Side-chain changes in a nanobody against nicotine blue oxidoreductase

This site on nicotine blue oxidoreductase (nboR) from Paenarthrobacter nicotinovorans mixes nonpolar side chains with arginines, aspartates and glycine-rich loops. A binder has to cover the greasy surface while compensating any charged group that it pulls away from water. All structures and outcomes here come from a structure prediction model, and none has been tested experimentally.

Target sequence: MGDTDLPCVTGVLLAAGAGKRLGRGPKALLPYRGRTLVEDAAETMLVGGCHEVVIVLGANAQAVCARANLEPYRIVVNHDWSSGMGSSYLAGDAAAHTKNHILVALVDQPGLSVTTVGRLLVSHRPGRISSAAYSSLDSPRVLRRGHPMVIDAGLRPAVASTVSGDAGARVFLRQKPWLVDLIDCSDESTGEDVDTVEQMYRLL

Starting nanobody: EVQLLESGGGEVQPGGSLRLSCAASGFTFSSYAISWYRQAPGKQREWVSYIASGGSTVMAESVKGRFTISRDNAKNTLYLQMSSLRAEDTAVYYCAREDKYKGWFTDYFDIWGQGTLVTVKP

Computed backbone of the complex, before any changes:
Amino acid sequence: MGDTDLPCVTGVLLAAGAGKRLGRGPKALLPYRGRTLVEDAAETMLVGGCHEVVIVLGANAQAVCARANLEPYRIVVNHDWSSGMGSSYLAGDAAAHTKNHILVALVDQPGLSVTTVGRLLVSHRPGRISSAAYSSLDSPRVLRRGHPMVIDAGLRPAVASTVSGDAGARVFLRQKPWLVDLIDCSDESTGEDVDTVEQMYRLL
Amino acid sequence: EVQLLESGGGEVQPGGSLRLSCAASGFTFSSYAISWYRQAPGKQREWVSYIASGGSTVMAESVKGRFTISRDNAKNTLYLQMSSLRAEDTAVYYCAREDKYKGWFTDYFDIWGQGTLVTVKP
Repeated sequence: MGDTDLPCVTGVLLAAGAGKRLGRGPKALLPYRGRTLVEDAAETMLVGGCHEVVIVLGANAQAVCARANLEPYRIVVNHDWSSGMGSSYLAGDAAAHTKNHILVALVDQPGLSVTTVGRLLVSHRPGRISSAAYSSLDSPRVLRRGHPMVIDAGLRPAVASTVSGDAGARVFLRQKPWLVDLIDCSDESTGEDVDTVEQMYRLL
Repeated sequence: EVQLLESGGGEVQPGGSLRLSCAASGFTFSSYAISWYRQAPGKQREWVSYIASGGSTVMAESVKGRFTISRDNAKNTLYLQMSSLRAEDTAVYYCAREDKYKGWFTDYFDIWGQGTLVTVKP
């Protein structure tokens, strides 16, 4: 009876930014691995094991929808995107079924892989946050939290209550670090994003 | 050039008070969240406090009730009022600008200050 109501995972892809610092239009439409960044990330989340993907758009939402094939995904337009990434997180969280875990990813961090998504989902423990984590050559024994991150359905309200427009979930993570499992994904990516023209090489 | 400059550190007796300042320049201070961090000798850097661009604040559990973070956007200055100081508060204190575009989950800061030393005598 209740056995068929096992928790599912909703992928939440945050893609609302204007890309102003990059100067190349919306980051969601940058070319990556033969498609746009938004298409690549969303497909990776589905293939990696998310049961559905919610894409949160904001700046340039119409242009993104016109130029990317997003039909397989659910789209949420966040009209408050300029207040910061926290409003986009809250919009995506609100769109996900309350019983689902969410796997949160950022469109501006290329190198998301099916392997990373799958590793997080397999490693996830109830009542916790499972964070992809990355190290560098300078500090190979020190893991830093990154994306994607799985937020247990039971923790979603508490995380949402701490979200501000410019800091996102990291305030919750600083307050309650014992709830976070770090999952080493350094073999798959550096965890870096594309924010400036100098960083465009990360898309090649 | 984007810069953060801490000041106000020094020696203080247990139970005493200090006010740290962080002067910001080269960016629109009022549009960024800012944090205080500290690093005791031989220890990892530790988050202390956060203030959003809109003024809401969060404190680490270890300093809650003893420290207050505030900002004066007209002066481009961040403050940390410390009271009831203890020996374990001895550290170099840093302010850091919260990145609003990188790593929604990551403690990534592109701008750090040089730090100001606070010593609480045993």

Numbering is sequential along each chain and follows no antibody scheme. Every mutation is in the nanobody and is judged against the baseline, the best design so far.

Q: What does Trp104→Tyr do in CDR3?

A: It is predicted to weaken binding. The tryptophan lies against target Met85, Tyr89, Leu106, Gly168 and Ala169, and with tyrosine the nanobody cannot be placed reliably. A smaller, more polar ring probably fills this hydrophobic patch less well. Trp104 stays.

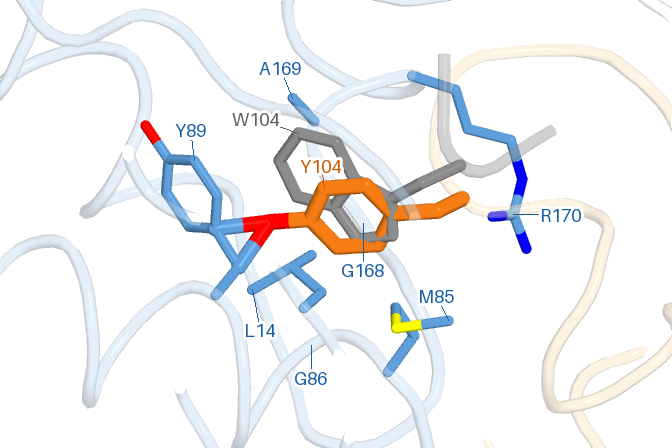
Trp104→Tyr, with the old side chain gray, the new one orange and target residues, including Met85, Tyr89 and Ala169, blue. Throughout, dashed lines are the polar contacts of just the one model drawn; the discussion ignores those that don't recur across predictions.

Q: How does Ala52→Gly + Asp107→Glu, spanning CDR2 and CDR3, fare?

A: The pair is computed to be unfavorable and is dropped. Ala52 grazes target Ser164 and Asp166, while Asp107 forms salt bridges with target Arg145 and Arg174. The variant has no dependable pose. Glycine may loosen its loop, or the longer glutamate may misplace the charge, but the two effects cannot be separated.

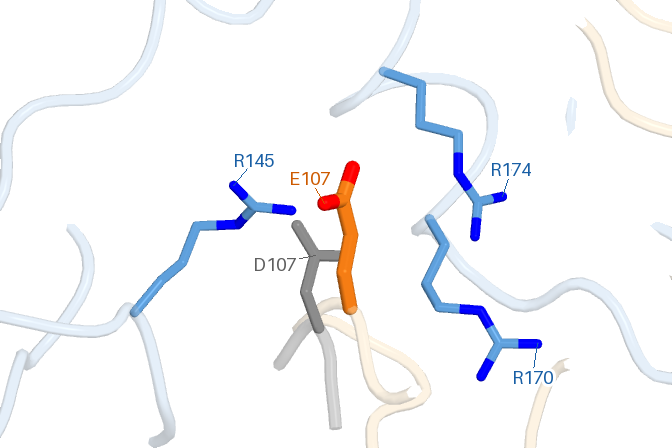
Asp107→Glu with target Arg145, Arg170 and Arg174.

Q: What about Ala52→Leu + Asp99→Asn, in the same two loops?

A: Weaker binding is predicted, so the starting design remains the baseline. There, Ala52 sits near target Asp166, and the Asp99 backbone hydrogen-bonds to target Arg170. Asparagine could keep that bond, so leucine's bulk or the lost charge may be responsible, though the new complex is too uncertain to tell.

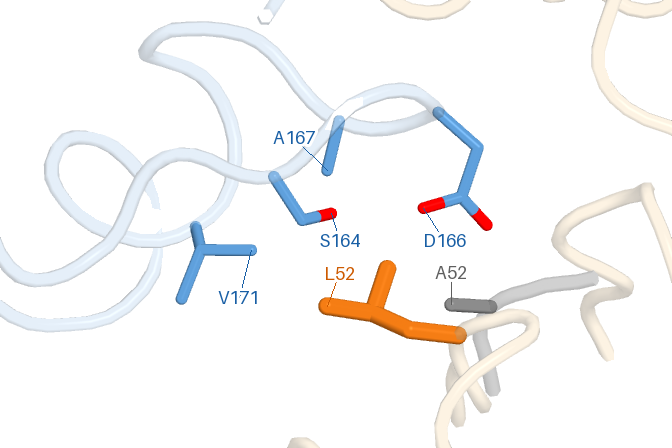
Ala52→Leu with target Ser164, Asp166, Ala167 and Val171.

Q: What follows from Ala52→Ser + Val58→Tyr, both in CDR2?

A: This step is computed to be favorable and becomes the baseline. Like alanine, Ser52 only brushes target Ser164 and Asp166. Tyr58 keeps valine's contacts with target Val171 and Gln175 and also reaches Thr162, while framework Tyr37 gains a hydrogen bond to target Arg174. The broader aromatic surface plausibly helps, but neither mutation is tested alone.

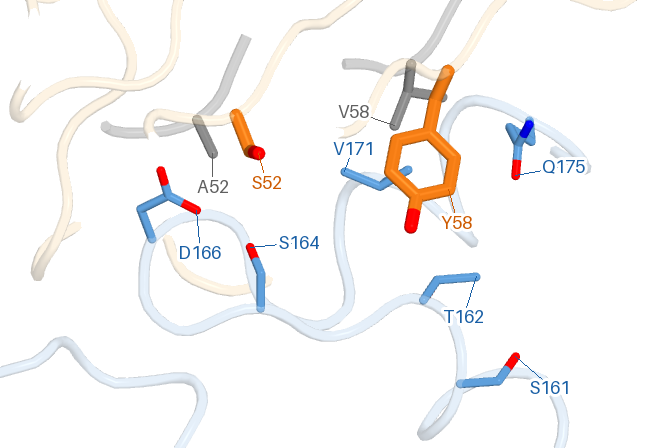
Ala52→Ser + Val58→Tyr with target Thr162, Asp166, Val171 and Gln175.

Q: What is the effect of Asp107→Ser in CDR3?

A: It is predicted to weaken binding greatly and is discarded. In the baseline, Asp107 pairs with target Arg174, and with serine no credible pose emerges. A short, neutral hydroxyl cannot replace a salt bridge, which suggests that the negative charge matters here.

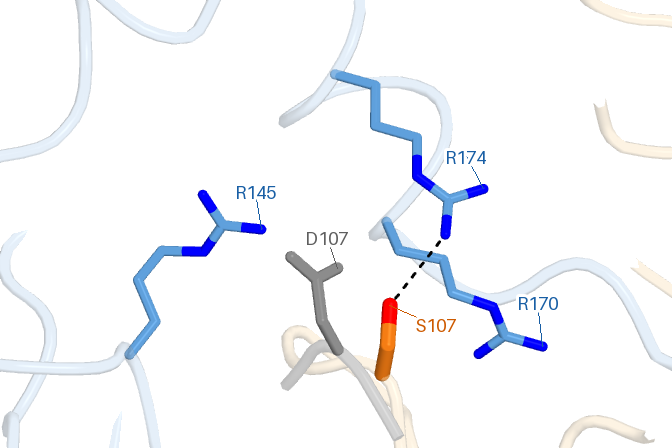
Asp107→Ser with target Arg145, Arg170 and Arg174.

Q: How does the design respond to Met59→Trp in CDR2?

A: Predicted binding is essentially unchanged, and Met59 stays. Either side chain only skims target Gln175, so the extra bulk seems to have little to engage. Elsewhere, nanobody Trp104 trades contact with target Gly168 for Val104 and Ile151, among other rearrangements that bring no net benefit.

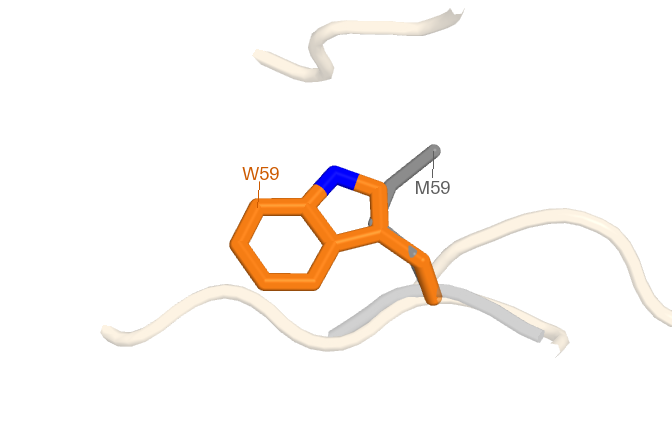
Met59→Trp, with no target residue near enough to draw.

Q: What does Tyr50→Ser do in CDR2?

A: The mutation is computed to be unfavorable, so Tyr50 is kept. Its ring rests on target Ala167 and Val171, whereas the serine variant finds no convincing placement. Serine is probably too short to cover these nonpolar side chains.

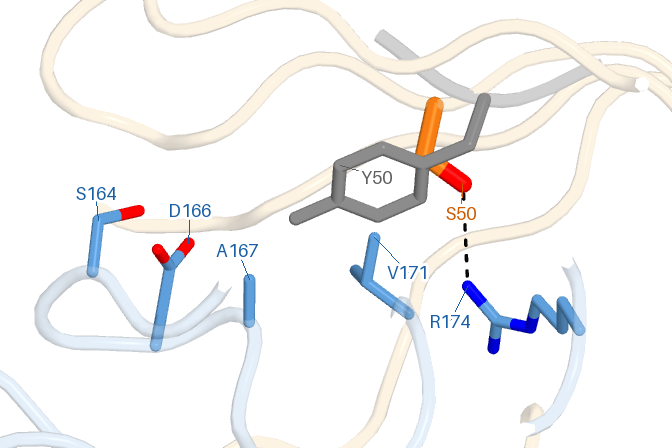
Tyr50→Ser with target Asp166, Ala167 and Val171.

Q: What happens with Met59→Tyr in CDR2?

A: It is predicted to strengthen binding slightly and is carried forward. Tyr59 makes only glancing contact with target Gln175, as methionine does, so the contacts do not explain the small gain.

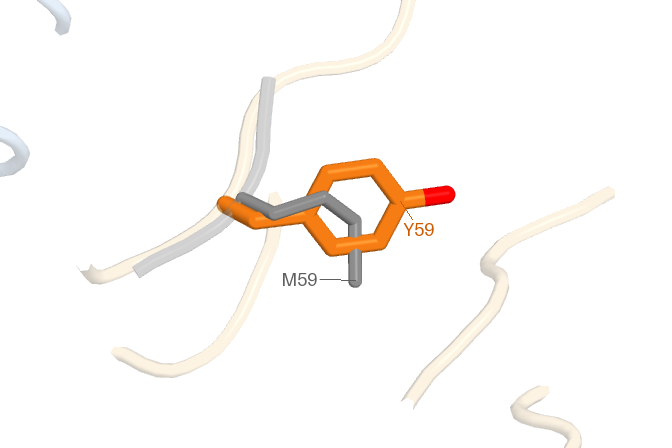
Met59→Tyr, with no target residue within drawing range.

Q: How does Lys100→Gln in CDR3 compare with the baseline?

A: It is computed to be about neutral and is not adopted. Lysine grazes target Gly84, and glutamine has no lasting contact. The pose shifts: nanobody Tyr50 gains a hydrogen bond to target Arg170, while nanobody Asp99 loses its bonds to target Arg21 and Arg170. Gains and losses may roughly cancel.

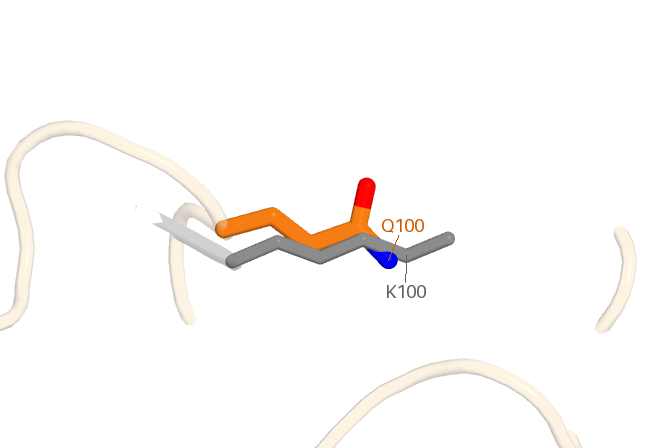
Lys100→Gln, with the old binder laid onto the new pose and no target residue close enough to draw.

Q: What comes of Glu98→Gln in CDR3?

A: Much weaker binding is predicted, and Glu98 stays. Its carboxylate forms salt bridges with target Arg170 and Arg174, and the glutamine variant cannot be positioned with confidence. Because glutamine is nearly the same size, the lost charge is the likely cause.

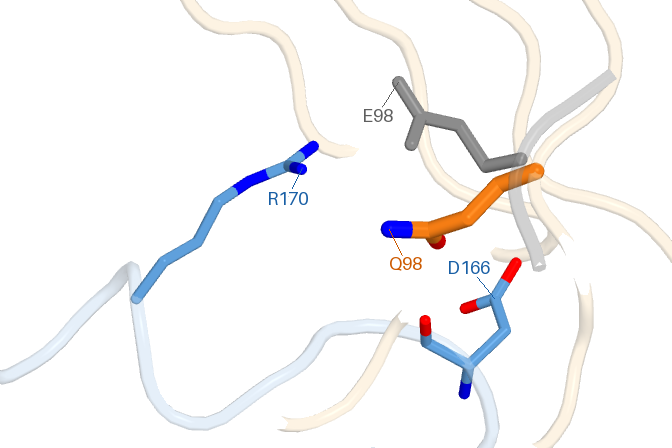
Glu98→Gln with target Asp166 and Arg170, the old binder laid onto the new pose.

Q: What does Lys100→Glu do in CDR3?

A: It is computed to be strongly favorable and joins the baseline. In place of lysine's faint contact with target Gly84, Glu100 makes a backbone hydrogen bond to target Arg170. Nanobody Tyr50 and Ser56 gain hydrogen bonds to target Arg170 and Asp166, respectively, although some contacts go, including the salt bridge from Asp99 to target Arg21. Since glutamine gives no gain, removing the positive charge seems insufficient. An acid probably suits the arginine-rich surroundings even without a salt bridge of its own.

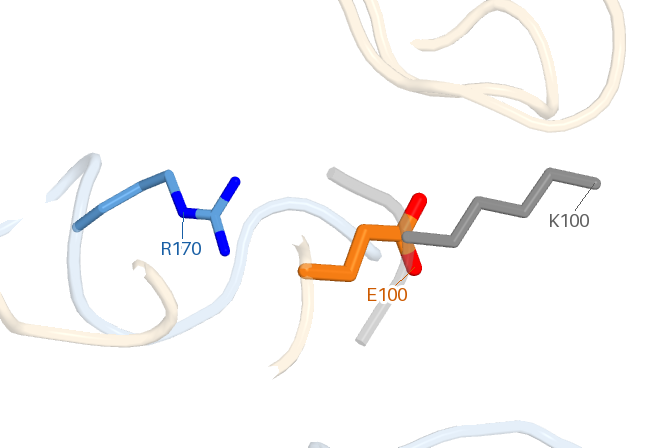
Lys100→Glu with target Arg170.

Q: How does Tyr101→Asp + Lys102→Leu in CDR3 fare?

A: Together they are predicted to weaken binding, and neither is kept. Tyr101 leans on target Met85, which aspartate hardly reaches. Lys102 has no stable partner, whereas leucine meets target Arg21 and Val197 and makes a backbone hydrogen bond to Gln109. Nanobody Trp104 also loses its backbone bond to target Ala169. The losses may outweigh leucine's contacts, but neither mutation can be blamed alone.

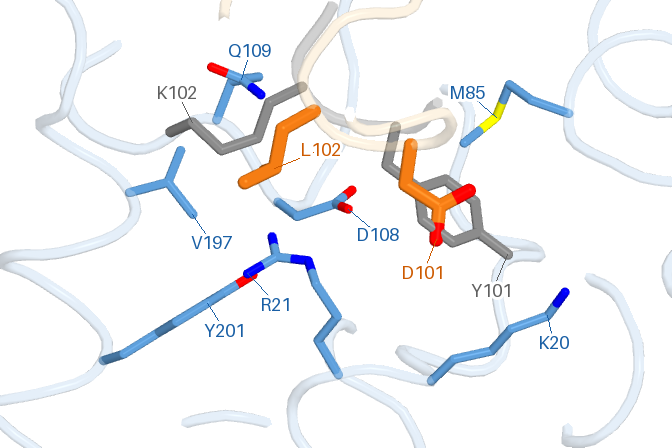
Tyr101→Asp + Lys102→Leu with target Arg21, Met85, Asp108, Gln109 and Val197.

Q: What is the effect of Tyr58→Glu in CDR2?

A: This step is computed to be highly unfavorable, leaving the baseline as it is. Here Tyr58 hydrogen-bonds to target Asp166 and covers Ala167 and Val171. Glutamate yields no trustworthy pose, plausibly because it removes the ring and brings a negative charge near Asp166.

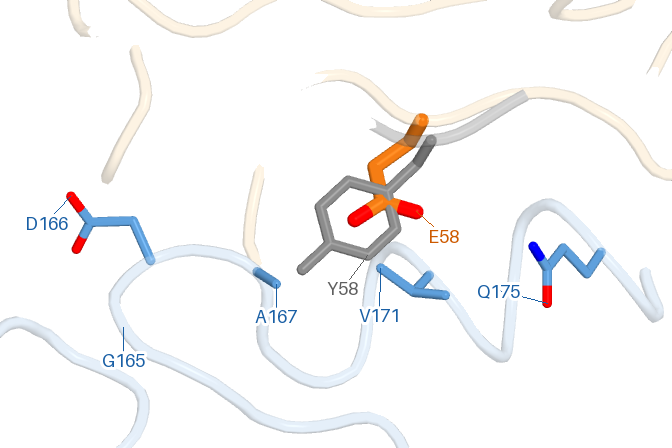
Tyr58→Glu with target Asp166, Ala167, Val171 and Gln175.

Q: What happens with Lys102→His in CDR3?

A: Binding is predicted to weaken sharply, so Lys102 stays. Unlike the unengaged lysine, histidine contacts target Leu106, Asp108, Asp193 and Asp195, hydrogen-bonding to Asp108 and Asp193. However, nanobody Ser52 and Ser56 lose their hydrogen bonds to target Asp166, and Tyr50 loses its bond to target Arg170. The new local contacts may come at the expense of the CDR2 network.

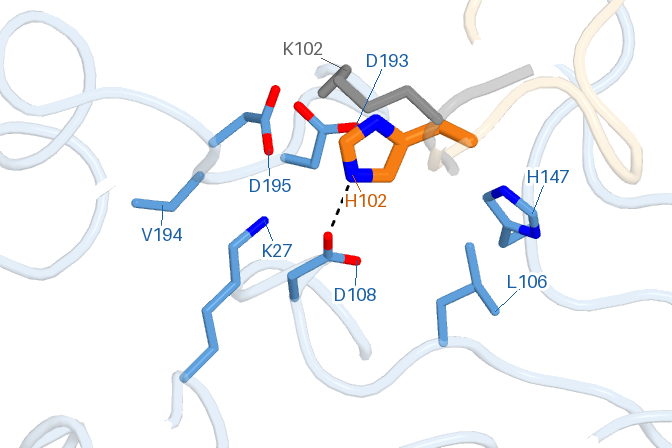
Lys102→His with target Leu106, Asp108, Asp193 and Asp195.

The best design overall carries Ala52→Ser + Val58→Tyr + Met59→Tyr + Lys100→Glu. It is computed to be far more favorable than the start, with moderate confidence in the modelled interface.

Its sequence: EVQLLESGGGEVQPGGSLRLSCAASGFTFSSYAISWYRQAPGKQREWVSYISSGGSTYYAESVKGRFTISRDNAKNTLYLQMSSLRAEDTAVYYCAREDEYKGWFTDYFDIWGQGTLVTVKP

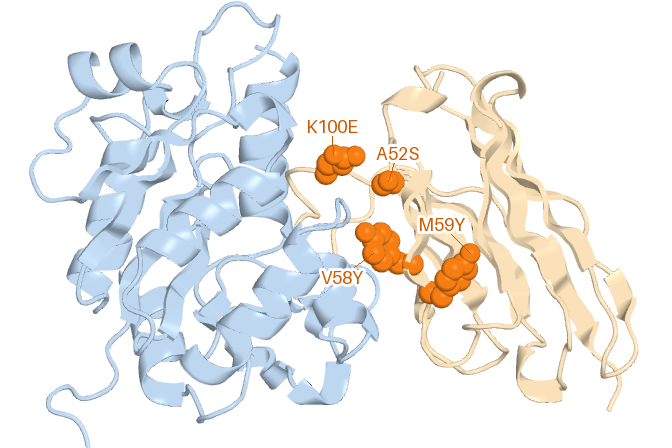
The final complex, with the target pale blue, the nanobody pale orange and side chains that differ from the start as orange spheres.

Against this target, the predictions favor an acidic CDR3: Glu98 paired with target Arg170 and Arg174, Asp107 paired with a target arginine (Arg145 in the final model), and Glu100 near Arg170. They also favor large aromatics over nonpolar surface, with Trp104 against target Met85 and Tyr89, and Tyr50 and Tyr58 around target Ala167 and Val171. Nanobody Phe105 covers target Val104 and Met149, though no step varies it. In CDR2, the hydroxyls of Ser52, Ser56 and Tyr58 meet target Asp166.

The predictions argue against neutralizing nanobody positions 98 or 107, shrinking the aromatics at 50 or 104, or placing an acid at 58. They also disfavor histidine at 102, where added contacts coincide with hydrogen bonds lost elsewhere.